# Fitting an antibody to a sheet and its loops on zebrafish TBCCD1

Exposed strands offer a binder little to reach into, so it must cover their aromatic and aliphatic side chains while satisfying the polar groups nearby. This site on zebrafish TBCC domain-containing protein 1 (tbccd1) posed that problem for an antibody Fv.

Target sequence: PPGSRLVLMSQVCKQTLAKDSEKLNDVNIKLHRCSEAFIYLLSPLWSVTLDKCRNSTLVLGPVRTSVHIQSCENVRVVCVAGRLTIGGSFNCTIHSLTPTRPLLLPGNASLTLGPFHTQYPTLEDHMASAGLAVVPNLWNQPLLFGV

Starting antibody: VH: QVQLVQSGAEVKKPGASVKVSCKASGYTFTRYAMNWMRQAPGQGLEWMGWIIPILGIATYADKFQGRVTFTLDTSISTAYMELSRLRSDDTAVYYCARDYGFTWEFDYWGQGTLVTVSS VL: DVVMTQSPLSLPVTLGQPASISCRSSQSLVHSDGNTYLHWYLQKPGQSPQLLIYKVSNRDSGVPDRFSGSGSGTDFTLKISRVEAEDVGVYYCMQGTYYPYTFGQGTKLEIK

Predicted structure:
Amino acid sequence: PPGSRLVLMSQVCKQTLAKDSEKLNDVNIKLHRCSEAFIYLLSPLWSVTLDKCRNSTLVLGPVRTSVHIQSCENVRVVCVAGRLTIGGSFNCTIHSLTPTRPLLLPGNASLTLGPFHTQYPTLEDHMASAGLAVVPNLWNQPLLFGV
Amino acid sequence: QVQLVQSGAEVKKPGASVKVSCKASGYTFTRYAMNWMRQAPGQGLEWMGWIIPILGIATYADKFQGRVTFTLDTSISTAYMELSRLRSDDTAVYYCARDYGFTWEFDYWGQGTLVTVSS
Amino acid sequence: DVVMTQSPLSLPVTLGQPASISCRSSQSLVHSDGNTYLHWYLQKPGQSPQLLIYKVSNRDSGVPDRFSGSGSGTDFTLKISRVEAEDVGVYYCMQGTYYPYTFGQGTKLEIK
């Protein structure tokens, strides 16, 4: 069933990890303590958490529920997501398409938010699968919470 | 058919910059990373870094960090490599190569661009 | 950085005879995804390099079956069962598991 599985990707270091398999469809992803990594997950996903990652780049297929970025440093994220939450993170760049206001929790510094710019042949199908087709983009309307 | 066509040979003086182009055709430019390698005369191959067209995000080998810049013009399916503060030991043939599926299988290479740095 | 060491660096071979090239890495090339990103390239005289073998043992499209790759972990081998004149050039192993991605020094194959 959708959203019932968790895939943990821990301590990926100095590697490129690229997955576009249907086996990742509607899976919860946790990236933990990854460093100097390039991670491409080009499937429609249920949720994504980045925790304690540094010096890394993530490109995600559309995420139905939420992308949560916590305690990251020098990380670049490209995503389409239902919700985007960032906390405790330094010098990170997030390019997003999200129909909800990005939520900025305490502990952030030197964040750059930008619009989602990318396009690839299966992107529209993946966005529809995640329930994010034809939605407004609120990337530039962050909400500070708990500050 | 996949093709990577590079710009012509360059002669430069030490301290100058050079910008090499690599025009791609026959495939969806934004789906594949573009890599840059060089080969000094009579020497082996050296990886310089790569750029992901979908984001325009580049990664450079430490040796070249601060001197090399990779850019793209996706409207004409062209990648660029600019190397600054040239030294005589930068004399080499510079290659672009497409990365198949993020596996570092360089399945198509440009024809190479000779850059000669001499006083 | 992962150091890739090839042997021999020069390989004179009689036409029709087998050839073998060794490649050793300074650390295991097994990626966290289970694959081993060890590739072989051939650079013929005056040409750009061309992909020969990918992920240890898979021949690229159009590569003759006299070429085979094998190995695991840190030790890899490229074999040519019967050397032909068109096989002349410099052979490079390359690892794509850990950046910076690195090449071996090259093995120059020549016909005696």
């Amino acid at each position: 069933p959708p959203g019932s599985r968790l895939v943990l990707m821990s301590q990926v270091c100095k590697q490129t990890l690229a997955k576009d398999s249907e086996k990742l469809n509607d899976v919860n992803i946790k990236l933990h303590r990854c460093s100097e990594a390039f991670i491409y997950l080009l499937s429609p996903l249920w949720s994504v958490t980045l925790d304690k990652c540094r010096n890394s780049t993530l490109v995600l297929g559309p995420v139905r529920t939420s992308v949560h970025i916590q305690s990251c440093e020098n990380v670049r994220v490209v995503c389409v997501a239902g919700r985007l939450t960032i906390g405790g993170s330094f010098n990170c760049t997030i390019h997003s398409l999200t129909p909800t206001r990005p939520l900025l929790l305490p502990g952030n510094a030197s964040l750059t938010l930008g619009p989602f710019h990318t396009q690839y042949p299966t992107l529209e199908d993946h966005m529809a699968s995640a329930g994010l087709a034809v939605v407004p983009n609120l990337w530039n309307q962050p909400l500070l919470f708990g500050v | 058919q996949v093709q990577l066509v590079q710009s012509g040979a360059e002669v430069k003086k030490p301290g100058a910059s050079v910008k090499v182009s690599c025009k791609a055709s026959g495939y969806t430019f934004t789906r594949y990373a573009m890599n840059w390698m060089r080969q000094a005369p009579g020497q082996g191959l050296e990886w310089m870094g790569w750029i992901i067209p979908i984001l325009g995000i580049a990664t450079y080998a430490d040796k070249f960090q601060g001197r090399v810049t990779f850019t793209l013009d996706t409207s004409i399916s062209t990648a660029y490599m600019e190397l600054s503060r040239l030294r005589s030991d930068d004399t080499a043939v510079y290659y672009c190569a497409r990365d198949y599926g993020f596996t570092w299988e360089f399945d198509y290479w440009g024809q190479g661009t000779l850059v000669t740095v001499s006083s | 950085d992962v150091v890739m060491t090839q042997s021999p660096l020069s390989l004179p071979v009689t036409l029709g005879q087998p050839a073998s090239i060794s490649c050793r890495s300074s650390q295991s090339l097994v990626h966290s995804d289970g694959n081993t990103y060890l590739h072989w390239y051939l650079q013929k005289p005056g040409q750009s390099p061309q992909l020969l073998i990918y992920k240890v043992s898979n021949r690229d499209s159009g590569v003759p079956d006299r070429f085979s790759g094998s190995g695991s972990g840190t030790d890899f081998t490229l074999k040519i069962s019967r050397v032909e004149a068109e096989d002349v050039g410099v052979y490079y192993c390359m690892q794509g598991t850990y950046y910076p991605y690195t090449f071996g020094q090259g093995t120059k194959l020549e016909i005696k």

Every structure and binding outcome here came from computation, and none from experiment. H: and L: mark the antibody's heavy and light chains, each numbered sequentially, and unprefixed residues belong to the target. Each variant was compared with its parent, the best design up to that point.

At the start, CDR-H2 covered the target's Phe38, Tyr40 and Val59, while CDR-H3 met Thr16, Ala18 and Tyr40. The light chain held the stretch from Lys14 to Leu17 through packing and hydrogen bonds.

## H:arginine 31 to serine and H:phenylalanine 102 to leucine

These mutations were predicted to render the antibody a less potent binder than its parent, and were dropped. H:Arg31 had rested against Pro121, and H:Phe102 against Ala18 and Tyr40. With both shortened, the antibody could not be placed reliably on the target. Lost packing was a plausible cause, though neither mutation was tested alone.

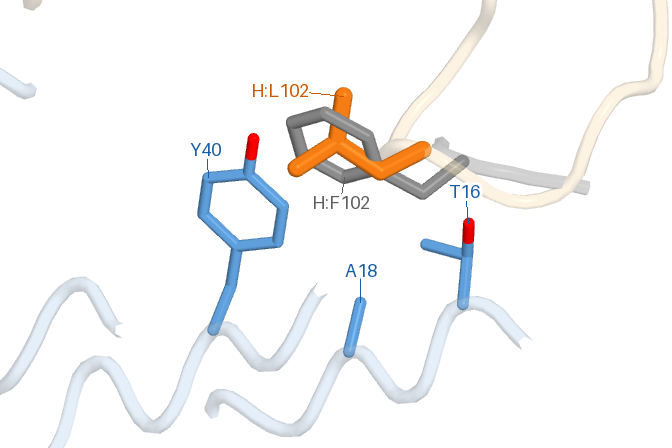
H:phenylalanine 102 to leucine, with the old side chain gray, the new one orange and the target's Thr16, Ala18 and Tyr40 blue. Each close-up shows one of several predicted models, with close polar atoms joined by dashes; a bond that most other predictions lack is treated as absent in the text.

## H:isoleucine 52 to serine, H:leucine 55 to phenylalanine, H:alanine 58 to threonine, H:threonine 59 to lysine and L:asparagine 35 to lysine

When the antibody took on these mutations, its predicted engagement was greatly enhanced, and the variant became the parent.

H:Leu55 had met only Val59, whereas H:Phe55 also reached Val78, Phe116 and Thr118. H:Ser52 gave up isoleucine's packing against Phe38 and Tyr40, merely grazing the latter, while H:Ile54 and H:Ile57 settled onto Tyr40. H:Ile57 also met the target's Thr57. H:Lys59 kept threonine's contact with Phe38, which H:Thr58 now brushed. L:Lys35 made no lasting contact, and L:Tyr101 lost its hydrogen bond to Thr16.

A broader ring and a smaller neighbor may have seated CDR-H2 better on this hydrophobic patch, but the gain belonged to the whole set.

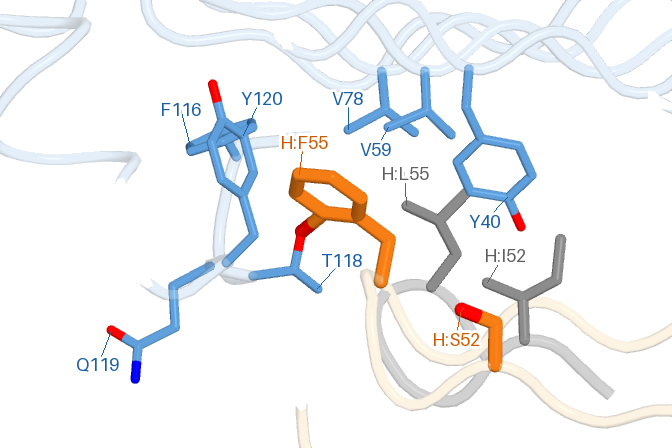
H:leucine 55 to phenylalanine and H:isoleucine 52 to serine, with the target's Tyr40, Val59, Val78, Phe116 and Thr118.

## H:isoleucine 57 to threonine, H:threonine 58 to glutamate, H:threonine 103 to lysine and L:glycine 96 to alanine

For this variant, binding was expected to be slightly stronger than the parent's, and all four mutations were kept. H:Ile57 had lain against the target's Phe38, Tyr40 and Thr57. H:Thr57 instead hydrogen-bonded to Tyr40, perhaps suiting its polar hydroxyl. H:Phe55 left Val78 and replaced H:Ile54 against Tyr40. H:Glu58 only brushed Phe38, and the other two positions still lacked steady contacts.

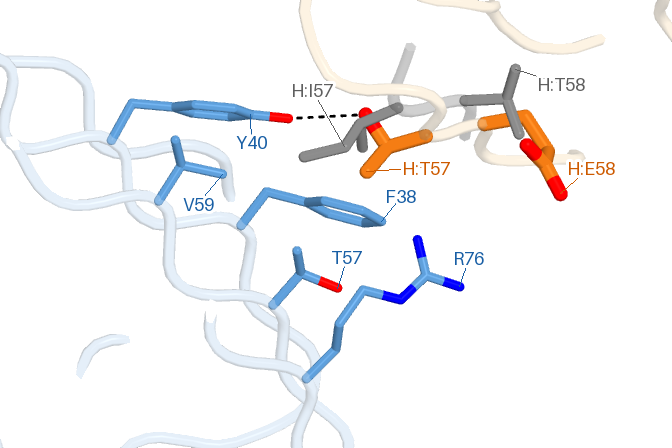
H:isoleucine 57 to threonine and H:threonine 58 to glutamate, with the target's Phe38, Tyr40 and Thr57.

## H:alanine 33 to valine, H:lysine 103 to arginine and L:alanine 96 to glycine

With these mutations included, modelled binding tracked the parent closely, and the parent stayed. None of these positions engaged the target steadily before or after.

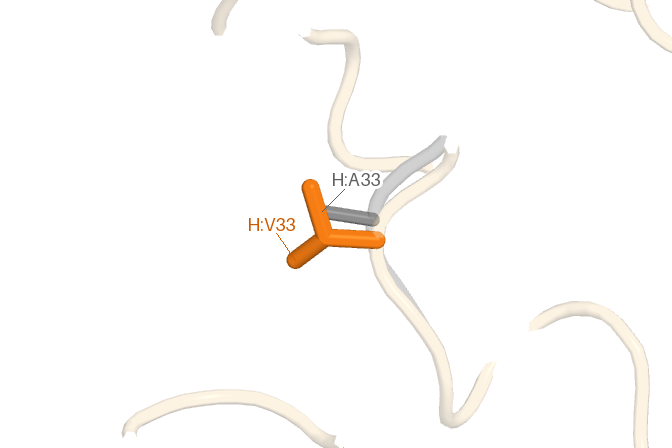
H:alanine 33 to valine, with no target residue close enough to draw.

## H:isoleucine 54 to tyrosine and L:alanine 96 to glycine

Set against the parent, this pair was computed to be about equivalent and was not kept. H:Ile54 had skimmed Thr118 and Gln119, while H:Tyr54 leaned on Tyr120 and Pro121. Extra packing against this target loop brought no evident benefit.

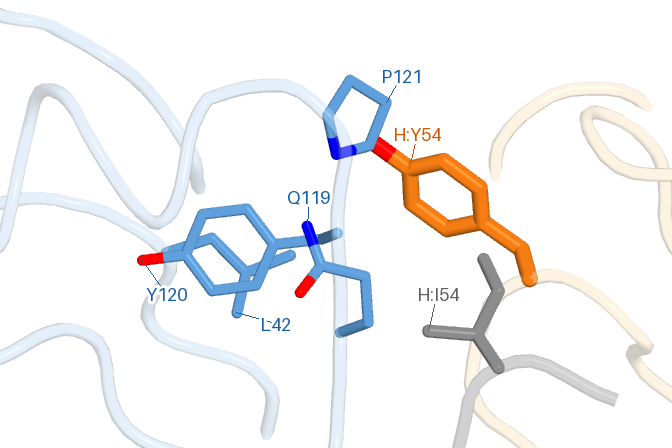
H:isoleucine 54 to tyrosine, with the target's Gln119, Tyr120 and Pro121.

## H:glutamate 105 to tyrosine and L:alanine 96 to glycine

These mutations weakened predicted binding and were discarded. Neither position touched the target steadily in either form, so contacts did not explain the loss. L:Gly96 had been tolerated in other combinations, suggesting, without proving, that H:Glu105 mattered for the charge or shape of CDR-H3.

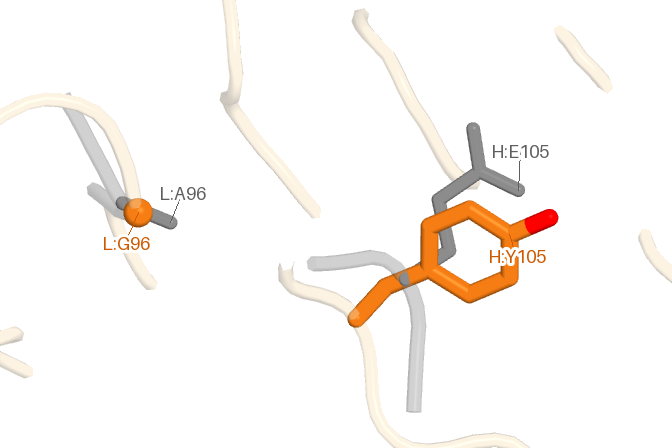
H:glutamate 105 to tyrosine and L:alanine 96 to glycine, with no target residue in range.

## H:phenylalanine 102 to tyrosine and L:alanine 96 to glycine

This pair was predicted to leave the antibody about as potent a binder as the parent, which was retained. H:Phe102 had contacted Thr16, Ala18 and Tyr40, whereas H:Tyr102 kept only Ala18. Preserving an aromatic ring may have been enough.

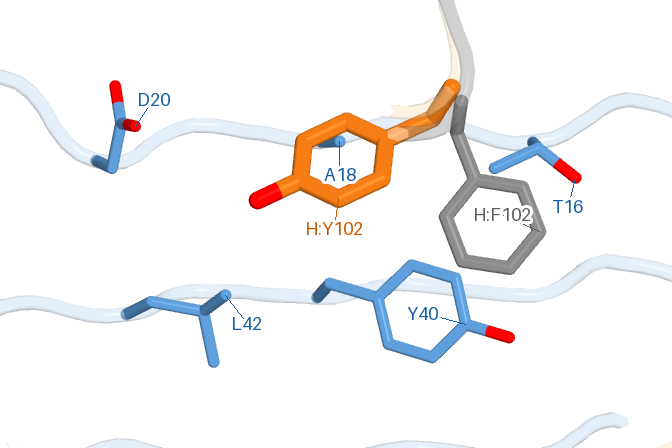
H:phenylalanine 102 to tyrosine, with the target's Thr16, Ala18 and Tyr40.

## H:alanine 33 to valine and H:glycine 56 to aspartate

Once the antibody took on these mutations, its modelled engagement was slightly enhanced, and both were carried forward. H:Gly56 had grazed Arg76, but neither H:Asp56 nor H:Val33 made a steady contact. The small gain was unexplained, with no salt bridge to credit.

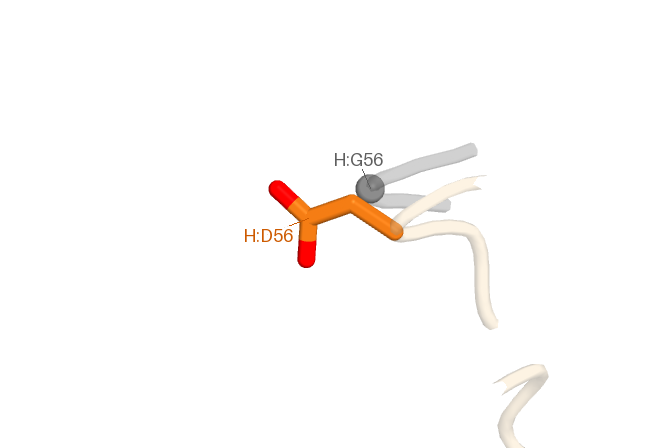
H:glycine 56 to aspartate, with no target residue in range.

## H:threonine 30 to serine, H:asparagine 35 to histidine and L:alanine 96 to glycine

For this variant, expected binding was on par with the parent's, and it was set aside. The mutated positions stayed off the interface, although H:Phe55 picked up packing against Thr118.

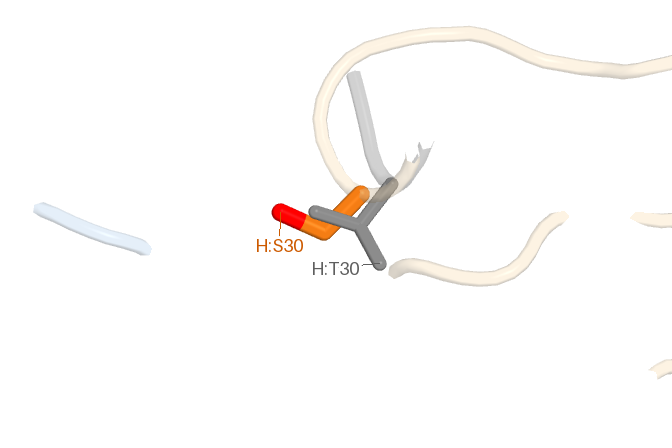
H:threonine 30 to serine, with no target residue nearby.

## H:threonine 30 to serine and L:glycine 34 to aspartate

Carrying this pair, the antibody was predicted to roughly match its parent, which remained in place. Neither position held the target before or after. Nearby, the backbone of L:Ser32 lost its hydrogen bond to Gln15 at no apparent cost.

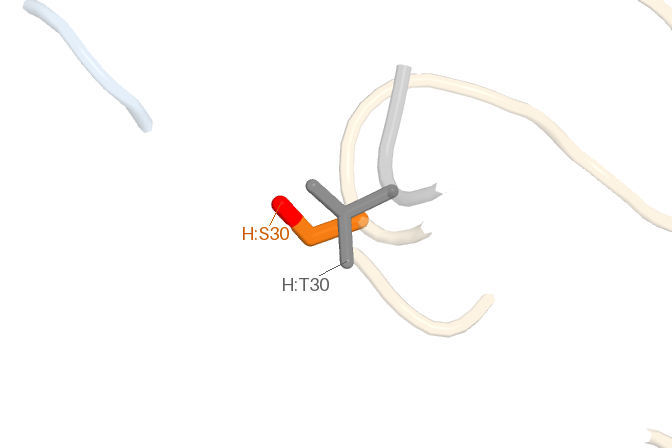
H:threonine 30 to serine, with no target residue close enough to show.

## H:methionine 34 to isoleucine and L:glycine 34 to aspartate

Compared with the parent, this pair was computed to bind slightly better, and both mutations were kept. Neither position had steady target contacts to explain the result. L:Asp34 had just appeared in a neutral variant, so H:Ile34 may have helped by adjusting the packing beneath CDR-H1, but it was never isolated.

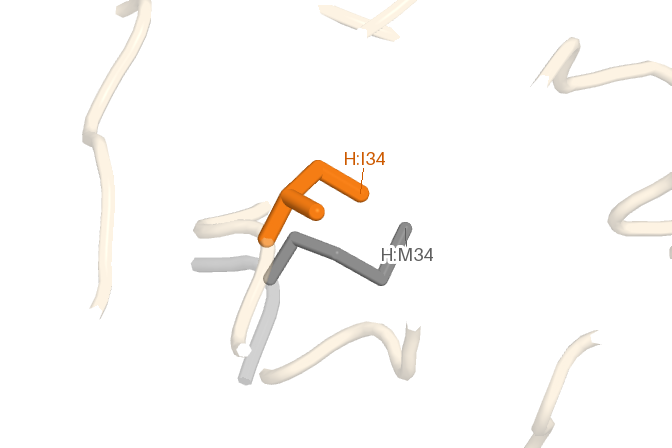
H:methionine 34 to isoleucine, with no target residue nearby.

## L:histidine 31 to serine

This mutation weakened predicted binding and was rejected. L:His31 had nestled against Gln15 and Leu17 and hydrogen-bonded to the backbone of Thr16. L:Ser31 offered only a hydrogen bond to Gln15.

The effects spread: H:Phe102 left Thr16 and Tyr40 for Leu42, and the backbone of L:Thr97 lost its bond to Gln15. New contacts from L:Ser32 to Val12 and L:Asp33 to Leu17 did not compensate. Serine was probably too small to combine packing with a bond to the strand's backbone.

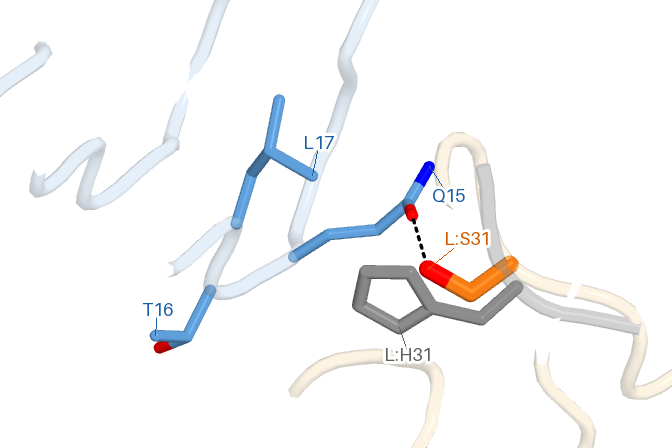
L:histidine 31 to serine, with the target's Gln15, Thr16 and Leu17.

## L:histidine 31 to tyrosine, L:aspartate 33 to glutamine and L:tyrosine 99 to methionine

These mutations were predicted to render the antibody a far less potent binder, and none was kept. In the parent, L:Tyr99 had paired backbone to backbone with Lys14, hydrogen-bonded to Thr16 and lain against Lys14, Gln15 and Phe38. L:His31 had gripped Gln15 through Leu17, while L:Asp33 had only skimmed Leu17 and Lys19.

The variant yielded no trustworthy bound arrangement. Methionine lacks tyrosine's ring and hydroxyl, and L:Tyr31 may have been too bulky, but the contributions could not be separated.

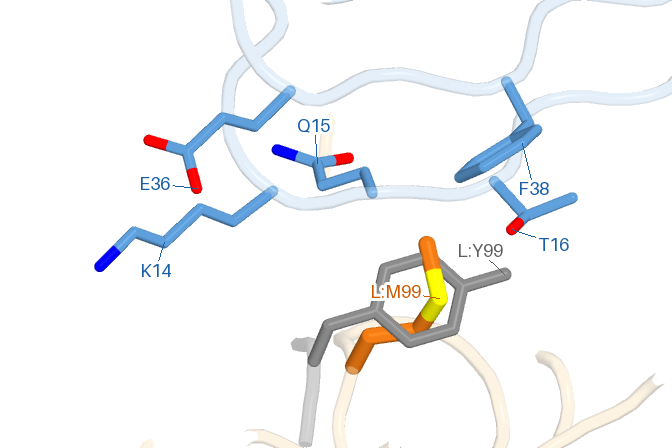
L:tyrosine 99 to methionine, with the target's Lys14, Gln15, Thr16 and Phe38.

## H:threonine 30 to serine and L:alanine 96 to glycine

When the antibody took on this pair, its predicted engagement was essentially preserved, and the parent stayed. Each mutation removed a methyl group from a position without lasting target contact.

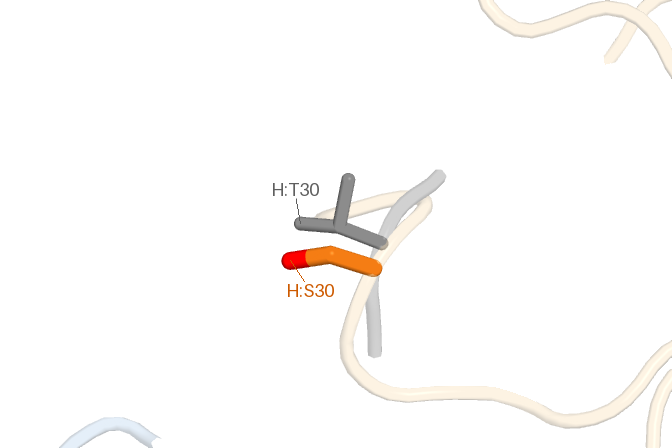
H:threonine 30 to serine, with no target residue in range.

## What the target wanted from a binder

The best design arose from H:methionine 34 to isoleucine and L:glycine 34 to aspartate, added to the mutations kept earlier. Its interface was modelled with confidence, and it was predicted to bind far better than the starting antibody.

Final antibody: VH: QVQLVQSGAEVKKPGASVKVSCKASGYTFTRYVINWMRQAPGQGLEWMGWISPIFDTEKYADKFQGRVTFTLDTSISTAYMELSRLRSDDTAVYYCARDYGFKWEFDYWGQGTLVTVSS VL: DVVMTQSPLSLPVTLGQPASISCRSSQSLVHSDDKTYLHWYLQKPGQSPQLLIYKVSNRDSGVPDRFSGSGSGTDFTLKISRVEAEDVGVYYCMQATYYPYTFGQGTKLEIK

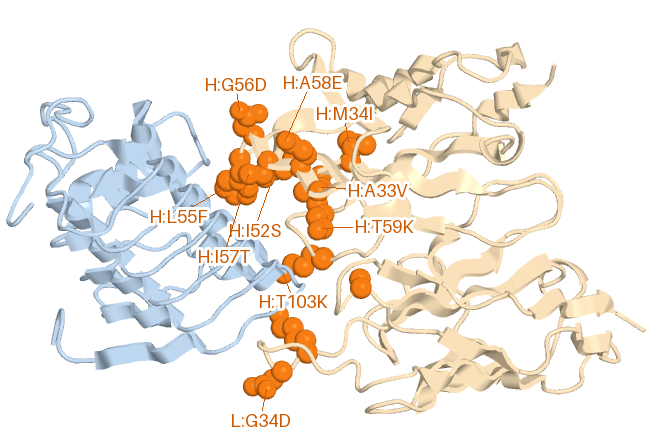
The final complex, with the target pale blue, the antibody pale orange and side chains changed from the start as orange spheres.

On the hydrophobic patch, the predictions favored a CDR-H2 combining small H:Ser52, aromatic H:Phe55 across Tyr40, Leu42, Val59 and Tyr120, and polar H:Thr57 bonded to Tyr40. The ring of H:Trp50 and the long side chain of H:Lys59 covered Phe38. H:Trp104 and H:Phe102 lay against Thr16, with tyrosine tolerated in place of H:Phe102.

Along Lys14 to Leu17, they favored rings that could both pack and hydrogen-bond, namely L:His31 and L:Tyr99, supported by L:Ser32, L:Thr97 and L:Tyr98.

They disfavored shrinking L:His31 to serine, as well as the combinations that replaced L:His31 and L:Tyr99, shortened H:Arg31 and H:Phe102, or put tyrosine in place of H:Glu105. Conservative mutations away from the interface changed predicted binding little.